The starting design is an antibody Fv set against a DUF6957 domain-containing protein from Alteromonadales, possibly a single domain of it. Its heavy-chain loops supply most of the interface, and the light chain touches the margins.

Target: MSLKTFVKNWSVVYVNDELTQLRVLWAIIEMDERNRFKSGDYVCSSRILYIEDNIARTHTGSLYVLTGLGSEYTASFEDLIQLIEGHSPSELNLELKY

Starting design: VH: EVQLVESGGGLIQPGGSLRLSCAASGFTISRSDMSWVRQAPGKGLEWVSVIYRDGETSYADSVKGRFTISRDNSKNTLYLQMSSLRAEDTAVYYCARSLGSFGFYWGQGTMVTVSS VL: DIQMTQSPFTLSASVGDRVTITCRASQSIDNALNWYQQKPGKAPKLLIYAAKSLQSGVPSRFSGSESGTDFTLTISSLQPEDFATYYCQQDLSVETTFGQGTKVEIK

The two are predicted to dock like this:
Amino acid sequence: MSLKTFVKNWSVVYVNDELTQLRVLWAIIEMDERNRFKSGDYVCSSRILYIEDNIARTHTGSLYVLTGLGSEYTASFEDLIQLIEGHSPSELNLELKY
Amino acid sequence: EVQLVESGGGLIQPGGSLRLSCAASGFTISRSDMSWVRQAPGKGLEWVSVIYRDGETSYADSVKGRFTISRDNSKNTLYLQMSSLRAEDTAVYYCARSLGSFGFYWGQGTMVTVSS
Amino acid sequence: DIQMTQSPFTLSASVGDRVTITCRASQSIDNALNWYQQKPGKAPKLLIYAAKSLQSGVPSRFSGSESGTDFTLTISSLQPEDFATYYCQQDLSVETTFGQGTKVEIK
């Protein structure tokens, strides 16, 4: 039984273009079965290992259910620090990944 | 400026308890993965424990059941509660910020000496 | 768990030498490999993350490479401030592990 975190307005953020496999999720919590986040809070995940059937599994074993439409961005290391602190990709004017 | 300042180290007898603190500034501790890593005198680095931003924790086998990682978000401080201390726990203890698999960013460490 | 085997344990070199340090993972870790420099009495300092990405403020003489489960740190022209101990770290699994360290000494 794997508890899930449902997110909306999600973004997959690629950190450092040389390392396209380094991705994190930035999103707004819709509902969290783990009761660690409130609806409306942001989350910036650890590294995404894979996304399958609109579920992102991260390095820490968290499962994020991606609801609705999302976006992809590229970010510098300095931008990643700001994302972790709660600034959104749009707030940081991150470059859309094509 | 991001800083991590460890404190609470000292000399303790085997079987004793000690709580280490790591005061963070320049970032919000609850929004990062935070780890403790130790280094015995003249030895290499050994990961001890992590608390993830979602609150999950994990421990090295050598410390499971004896050490507890925690944080106080209102004080922006990471803790390591150590109990049942052994001579082999003697080390410099570093707290470290992890940026989601983009490496560890270390404090300067605090020395724990466990001597019989 | 994932074992990191670092070699050599000690390396003697002169200023200006090209230095190569190797780290081997016991299984695939993708590119989740970091390199650290540590001077006596100091905390480790991140040099390279994700196998090849140079951390901000780190001189360009440092570089990383990967081939399968083999990873290398290269210093193209050793400087006096580079005499230190170097560690690799796998950061793929929850239980991150470090190599045993390589001490780079003055020849």

All structures and binding effects here are model predictions, and experiments might show otherwise. Numbering runs sequentially along each chain, not by an antibody scheme.

CDR-H3 lies against a hydrophobic patch that includes target Leu22, Phe77, Leu80 and Ile84. CDR-H2 forms salt bridges with target Arg34 and Arg36, while heavy-chain Thr28, Arg31 and Arg97 gather around target Glu85. This is the initial working design.

The first mutant combines light-chain p.Ser53Arg and p.Leu92Met. The serine hydrogen-bonds to target Asn16, and the leucine's backbone to target His59. The mutant ranks lower. It has no reliable modelled placement, so neither swap can be singled out.

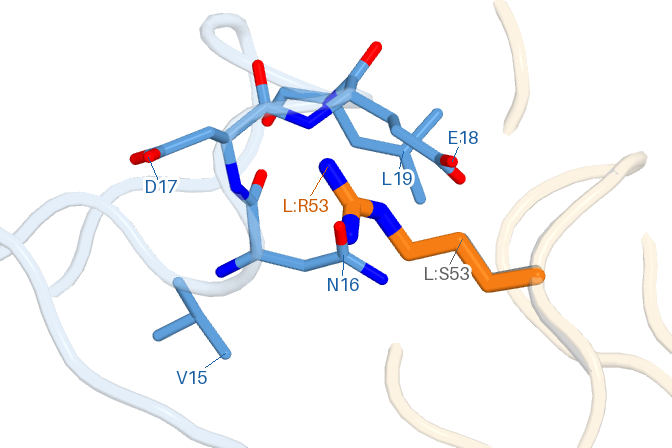
Light-chain p.Ser53Arg, overlaid on the earlier pose near target Asn16 and Leu19, with the old side chain gray, the new one orange and target residues blue. Dashes in these pictures mark polar contacts in a single prediction; the text follows the consensus of the predictions, so the two can differ.

Heavy-chain p.Phe27Tyr, p.Arg53Gln and p.Tyr105Arg come next. The phenylalanine grazes target Glu85, the arginine hydrogen-bonds to the backbone of target Cys44 and Ser45, and the tyrosine rests on target Phe77. Predicted binding is weaker, and the pose is uncertain. Shortening the arginine or bringing charge near Phe77 could each be costly.

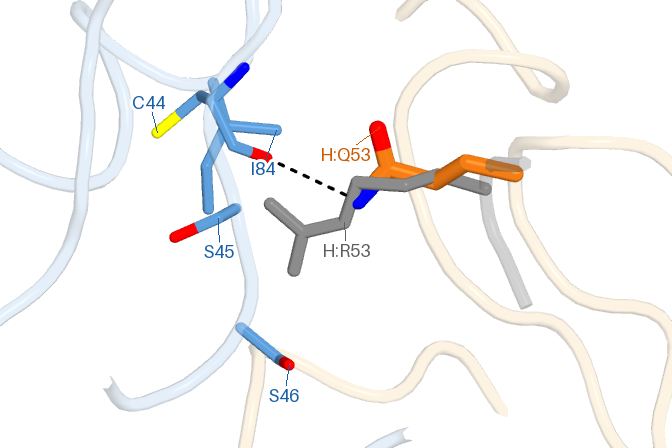
Heavy-chain p.Arg53Gln with target Cys44, Ser45, Ser46 and Ile84.

Light-chain p.Gln55Met replaces a CDR-L2 residue that only brushes target Phe77. The swap is predicted to be neutral and is not kept. Methionine settles against the ring, but heavy-chain Tyr105 loses its packing there, so one contact apparently substitutes for another.

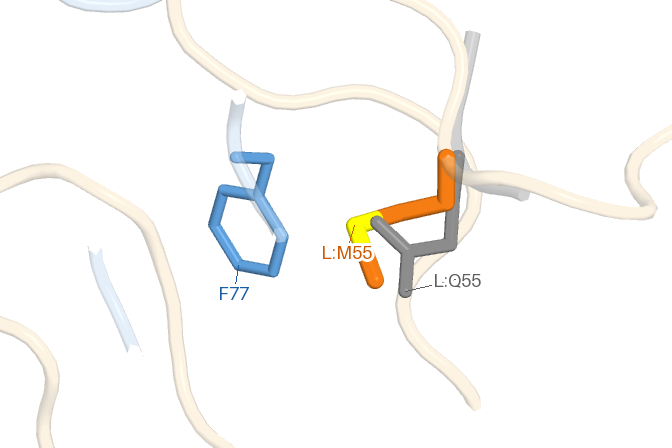
Light-chain p.Gln55Met with target Phe77.

In CDR-H3, heavy-chain p.Leu99Val alters a side chain lying against target Phe77 and Ile84. This mutant scores below the working design and cannot be placed with confidence. Valine is probably too short to reach across these helical residues.

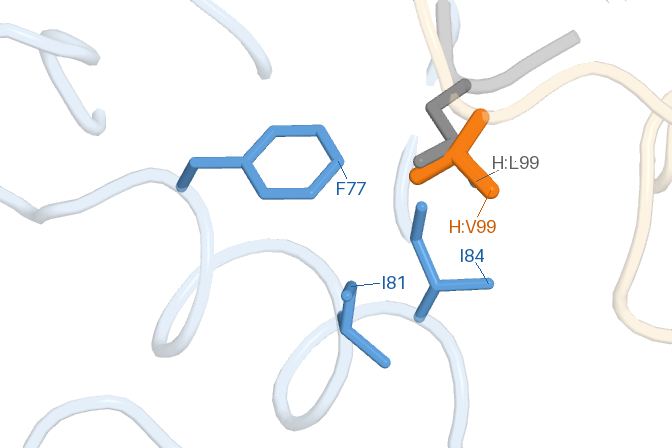
Heavy-chain p.Leu99Val with target Phe77, Ile81 and Ile84.

Heavy-chain p.Leu99Phe replaces the same leucine, again facing target Phe77 and Ile84. Predicted binding is much stronger, and this becomes the working design. Phenylalanine keeps both partners and adds target Ile81, suggesting that its broad ring fills the patch more completely. Elsewhere, heavy-chain Tyr52 gains contact with target His59 and heavy-chain Arg53 with target Ile84, while some peripheral packing is lost.

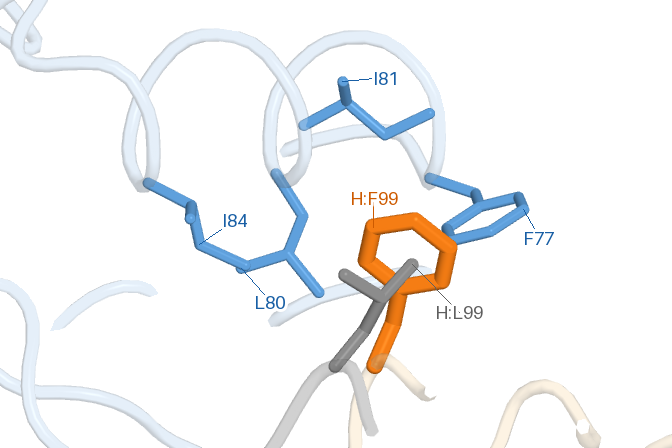
Heavy-chain p.Leu99Phe with target Phe77, Leu80, Ile81 and Ile84.

Another mutant joins heavy-chain p.Arg31Ile and p.Glu56Gln with light-chain p.Val94Lys. The arginine leans on target Tyr42 and hydrogen-bonds to the Glu85 backbone, the glutamate pairs with target Arg34 and touches Thr60, and the valine meets target His59. It ranks far lower. In a shifted pose, the isoleucine lies against target Ile84 and Glu85, the glutamine makes only a hydrogen bond to Arg34, and the lysine moves to Thr60. Losing charges that complement the target may contribute, but the effects cannot be separated.

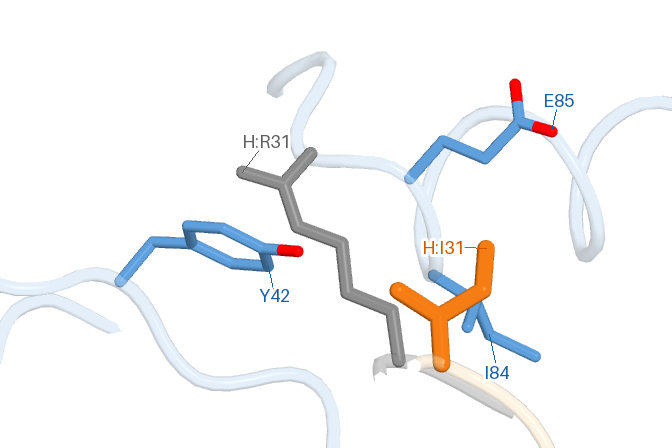
Heavy-chain p.Arg31Ile with target Tyr42, Ile84 and Glu85.

Heavy-chain p.Arg31Glu, p.Glu56Asp and p.Tyr105Trp change that same arginine and glutamate, along with a tyrosine now only skimming target Phe77. The combination is predicted to be strongly deleterious. No dependable pose emerges, although repulsion between the new glutamate and target Glu85 is a plausible contributor.

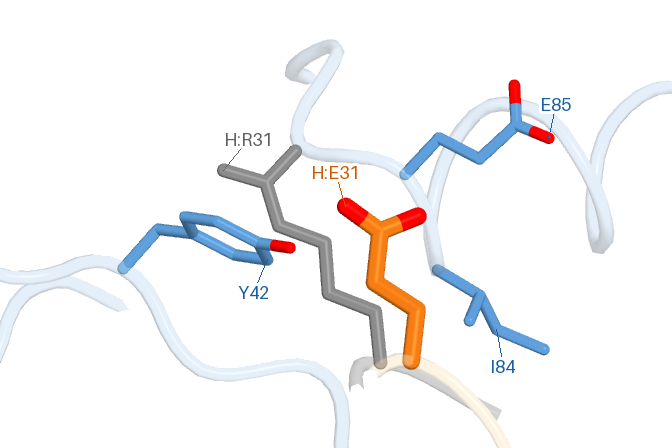
Heavy-chain p.Arg31Glu with target Tyr42, Ile84 and Glu85.

Heavy-chain p.Glu56Asp is then paired with p.Ser101Met. The glutamate contacts target Arg34 and Thr60, and the serine lightly touches target Leu22. The mutant scores above the working design, and both swaps are carried forward. Aspartate preserves the salt bridge and adds hydrogen bonds to target Thr60 and Ser62, though heavy-chain Tyr52 and Asp54 give up bonds nearby. Methionine merely grazes target Gln21 and Arg47. This comparison alone cannot apportion the gain.

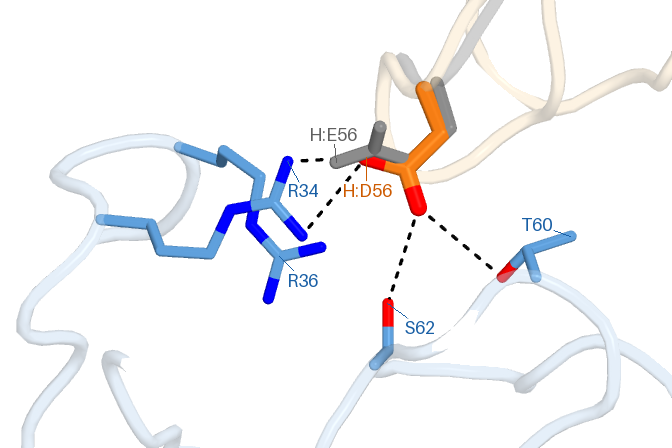
Heavy-chain p.Glu56Asp with target Arg34, Arg36, Thr60 and Ser62.

In CDR-H1, heavy-chain p.Thr28Asp replaces a residue that hydrogen-bonds to target Glu85 through both backbone and side chain. The mutant ranks about level and is set aside. Aspartate makes no lasting target contact, while light-chain Asn31 gains a hydrogen bond to target Thr20. The threonine's bonds may be dispensable, or their loss may be offset.

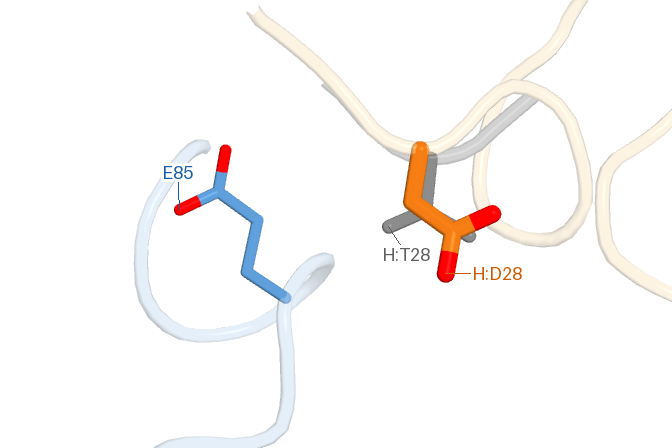
Heavy-chain p.Thr28Asp with target Glu85.

Heavy-chain p.Phe99Trp enlarges the ring that sits against target Phe77, Ile81 and Ile84. Predicted binding is weaker. Tryptophan retains these partners, but heavy-chain Thr28 loses its bonds to target Glu85, and heavy-chain Arg31 leaves target Tyr42. The extra bulk seems to disturb CDR-H1, making phenylalanine the best fit of the sizes tried.

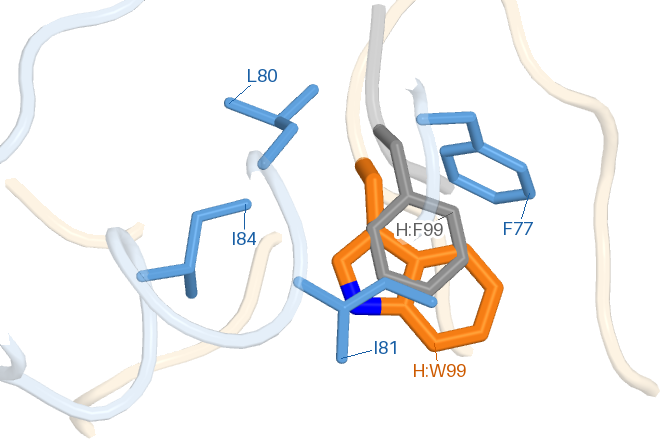
Heavy-chain p.Phe99Trp with target Phe77, Leu80, Ile81 and Ile84.

Heavy-chain p.Met101Ser restores the original residue in place of a methionine with only glancing contacts to target Gln21 and Arg47. The mutant scores far below the working design. Serine brushes target Leu22 and Arg47, and heavy-chain Thr28 loses its bonds to target Glu85. Since heavy-chain Asp56 is still present, methionine probably accounts for the earlier gain. Its faint contacts do not explain so large an effect.

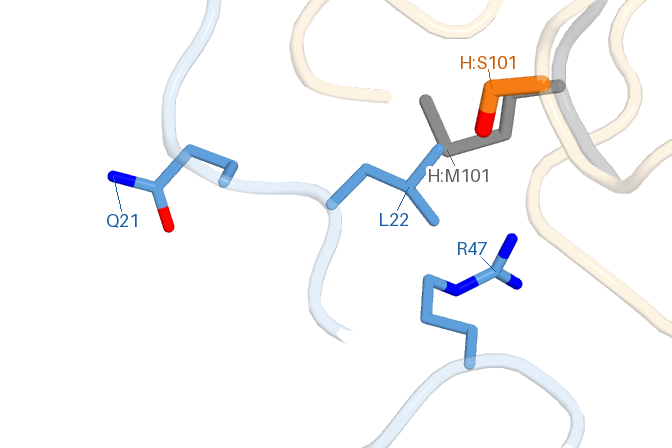
Heavy-chain p.Met101Ser with target Gln21, Leu22 and Arg47.

Light-chain p.Ser53Met changes a serine that now just reaches target Leu19. The swap is predicted to be neutral, so serine stays. Methionine makes fuller contact with the leucine, but extra packing at this edge apparently adds little.

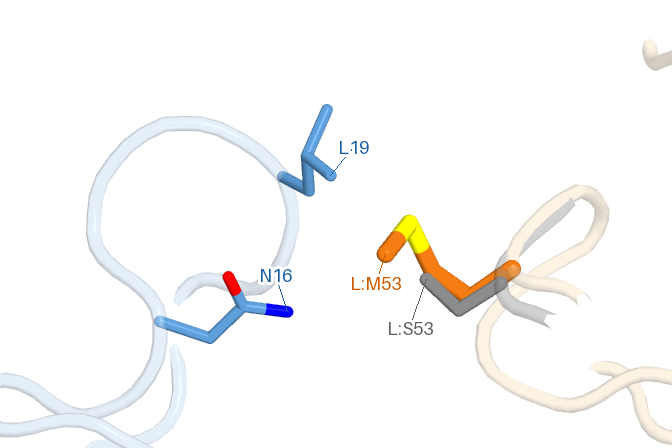
Light-chain p.Ser53Met with target Asn16 and Leu19.

Heavy-chain p.Gly100Asp is combined with light-chain p.Leu92Tyr and p.Val94Ile. The glycine has no persistent target contact, the leucine's backbone now hydrogen-bonds to target Arg47, and the valine rests against target His59. The mutant ranks higher and becomes the working design. Aspartate lies against target Leu22 and hydrogen-bonds to the Arg47 backbone, while tyrosine and isoleucine keep their predecessors' contacts. Around target Thr60, heavy-chain Asp54 regains a hydrogen bond as heavy-chain Asp56 lets go. The new CDR-H3 contacts could explain the gain, but no mutant isolates them.

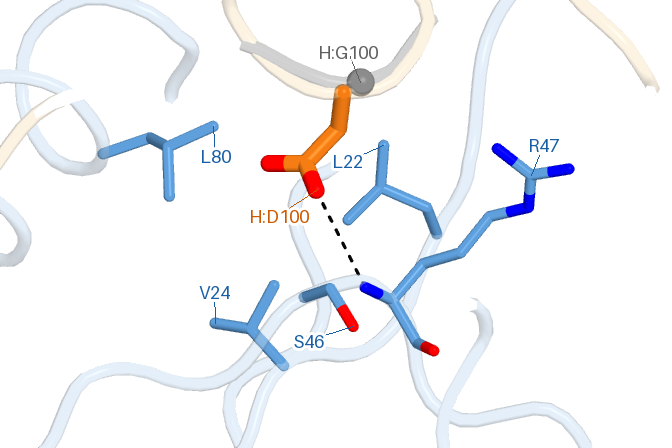
Heavy-chain p.Gly100Asp with target Leu22, Val24, Ser46, Arg47 and Leu80.

Heavy-chain p.Arg31His and p.Phe104Ile follow together. The arginine lies against target Tyr42 and Glu85 and bonds to the latter's backbone, whereas the phenylalanine has no regular partner on the target. Predicted binding is much weaker. Histidine hydrogen-bonds to Glu85 but leaves Tyr42, and isoleucine reaches target Phe77. The pose moves, and heavy-chain Thr28 loses its hold on Glu85, so the new packing may come at the expense of the overall fit.

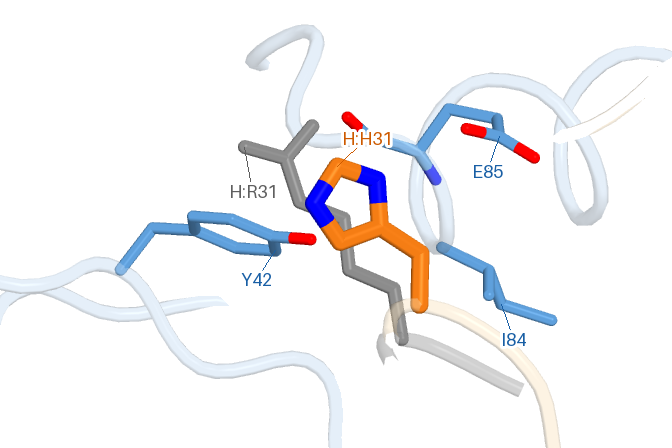
Heavy-chain p.Arg31His, from the double mutant, with target Tyr42, Ile84 and Glu85.

Heavy-chain p.Arg31His alone replaces the same arginine spanning target Tyr42 and Glu85. The swap is predicted to be deleterious, though less so than the pair. Histidine touches target Ile84 and hydrogen-bonds to Glu85, yet lacks the Tyr42 contact and the backbone bond. Arginine's reach and positive charge probably suit this site better. The steeper fall of the pair suggests that heavy-chain Phe104 also matters, perhaps by supporting CDR-H3.

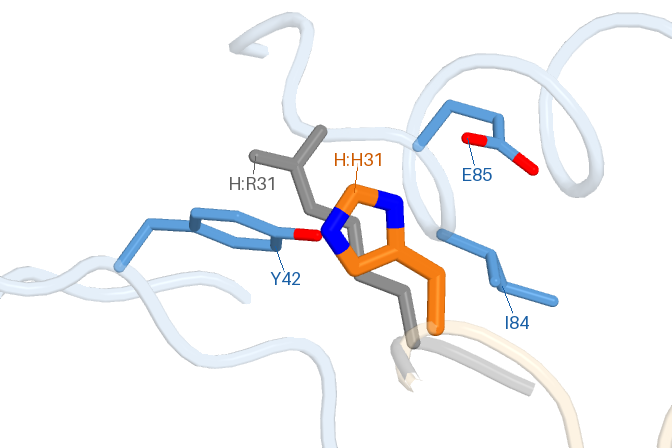
Heavy-chain p.Arg31His, as a single swap, with target Tyr42, Ile84 and Glu85.

The best design overall carries heavy-chain p.Glu56Asp, p.Leu99Phe, p.Gly100Asp and p.Ser101Met, with light-chain p.Leu92Tyr and p.Val94Ile. It ranks far above the start, and its interface is predicted with confidence.

Final design: VH: EVQLVESGGGLIQPGGSLRLSCAASGFTISRSDMSWVRQAPGKGLEWVSVIYRDGDTSYADSVKGRFTISRDNSKNTLYLQMSSLRAEDTAVYYCARSFDMFGFYWGQGTMVTVSS VL: DIQMTQSPFTLSASVGDRVTITCRASQSIDNALNWYQQKPGKAPKLLIYAAKSLQSGVPSRFSGSESGTDFTLTISSLQPEDFATYYCQQDYSIETTFGQGTKVEIK

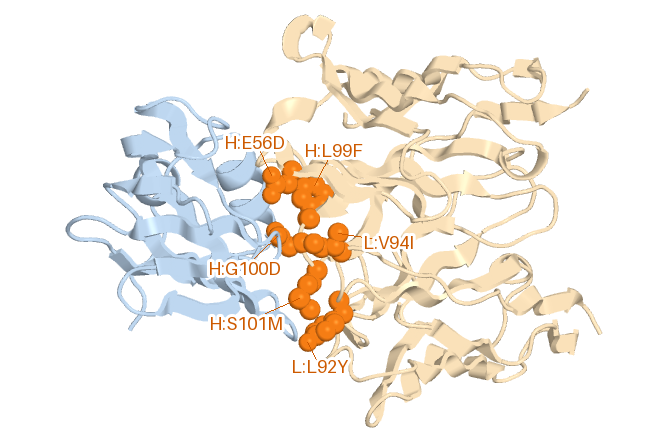
The whole final complex, with the target pale blue, the binder pale orange and side chains that differ from the start as orange spheres.

Against this target, the predictions favor a well-fitted hydrophobic core. Heavy-chain position 99 does best with phenylalanine against target Phe77, Ile81 and Ile84, alongside heavy-chain Phe102 against target Val15, Leu22, Phe77 and Leu80. Heavy-chain position 101 prefers methionine to serine near target Arg47.

Around that core, the favored design matches the target's charges: heavy-chain Arg31 and Arg97 flank target Glu85, and heavy-chain Asp54 and Asp56 meet target Arg36 and Arg34. Heavy-chain Arg53 and Asp100 bond to target backbone, and light-chain Tyr92 and Ile94 meet target Arg47 and His59, although these residues are not tested singly.

The predictions argue against valine or tryptophan at heavy-chain position 99, against replacing heavy-chain Arg31, and probably against disturbing heavy-chain Phe104. Added hydrophobic contact from light-chain positions 53 and 55 brings no predicted benefit.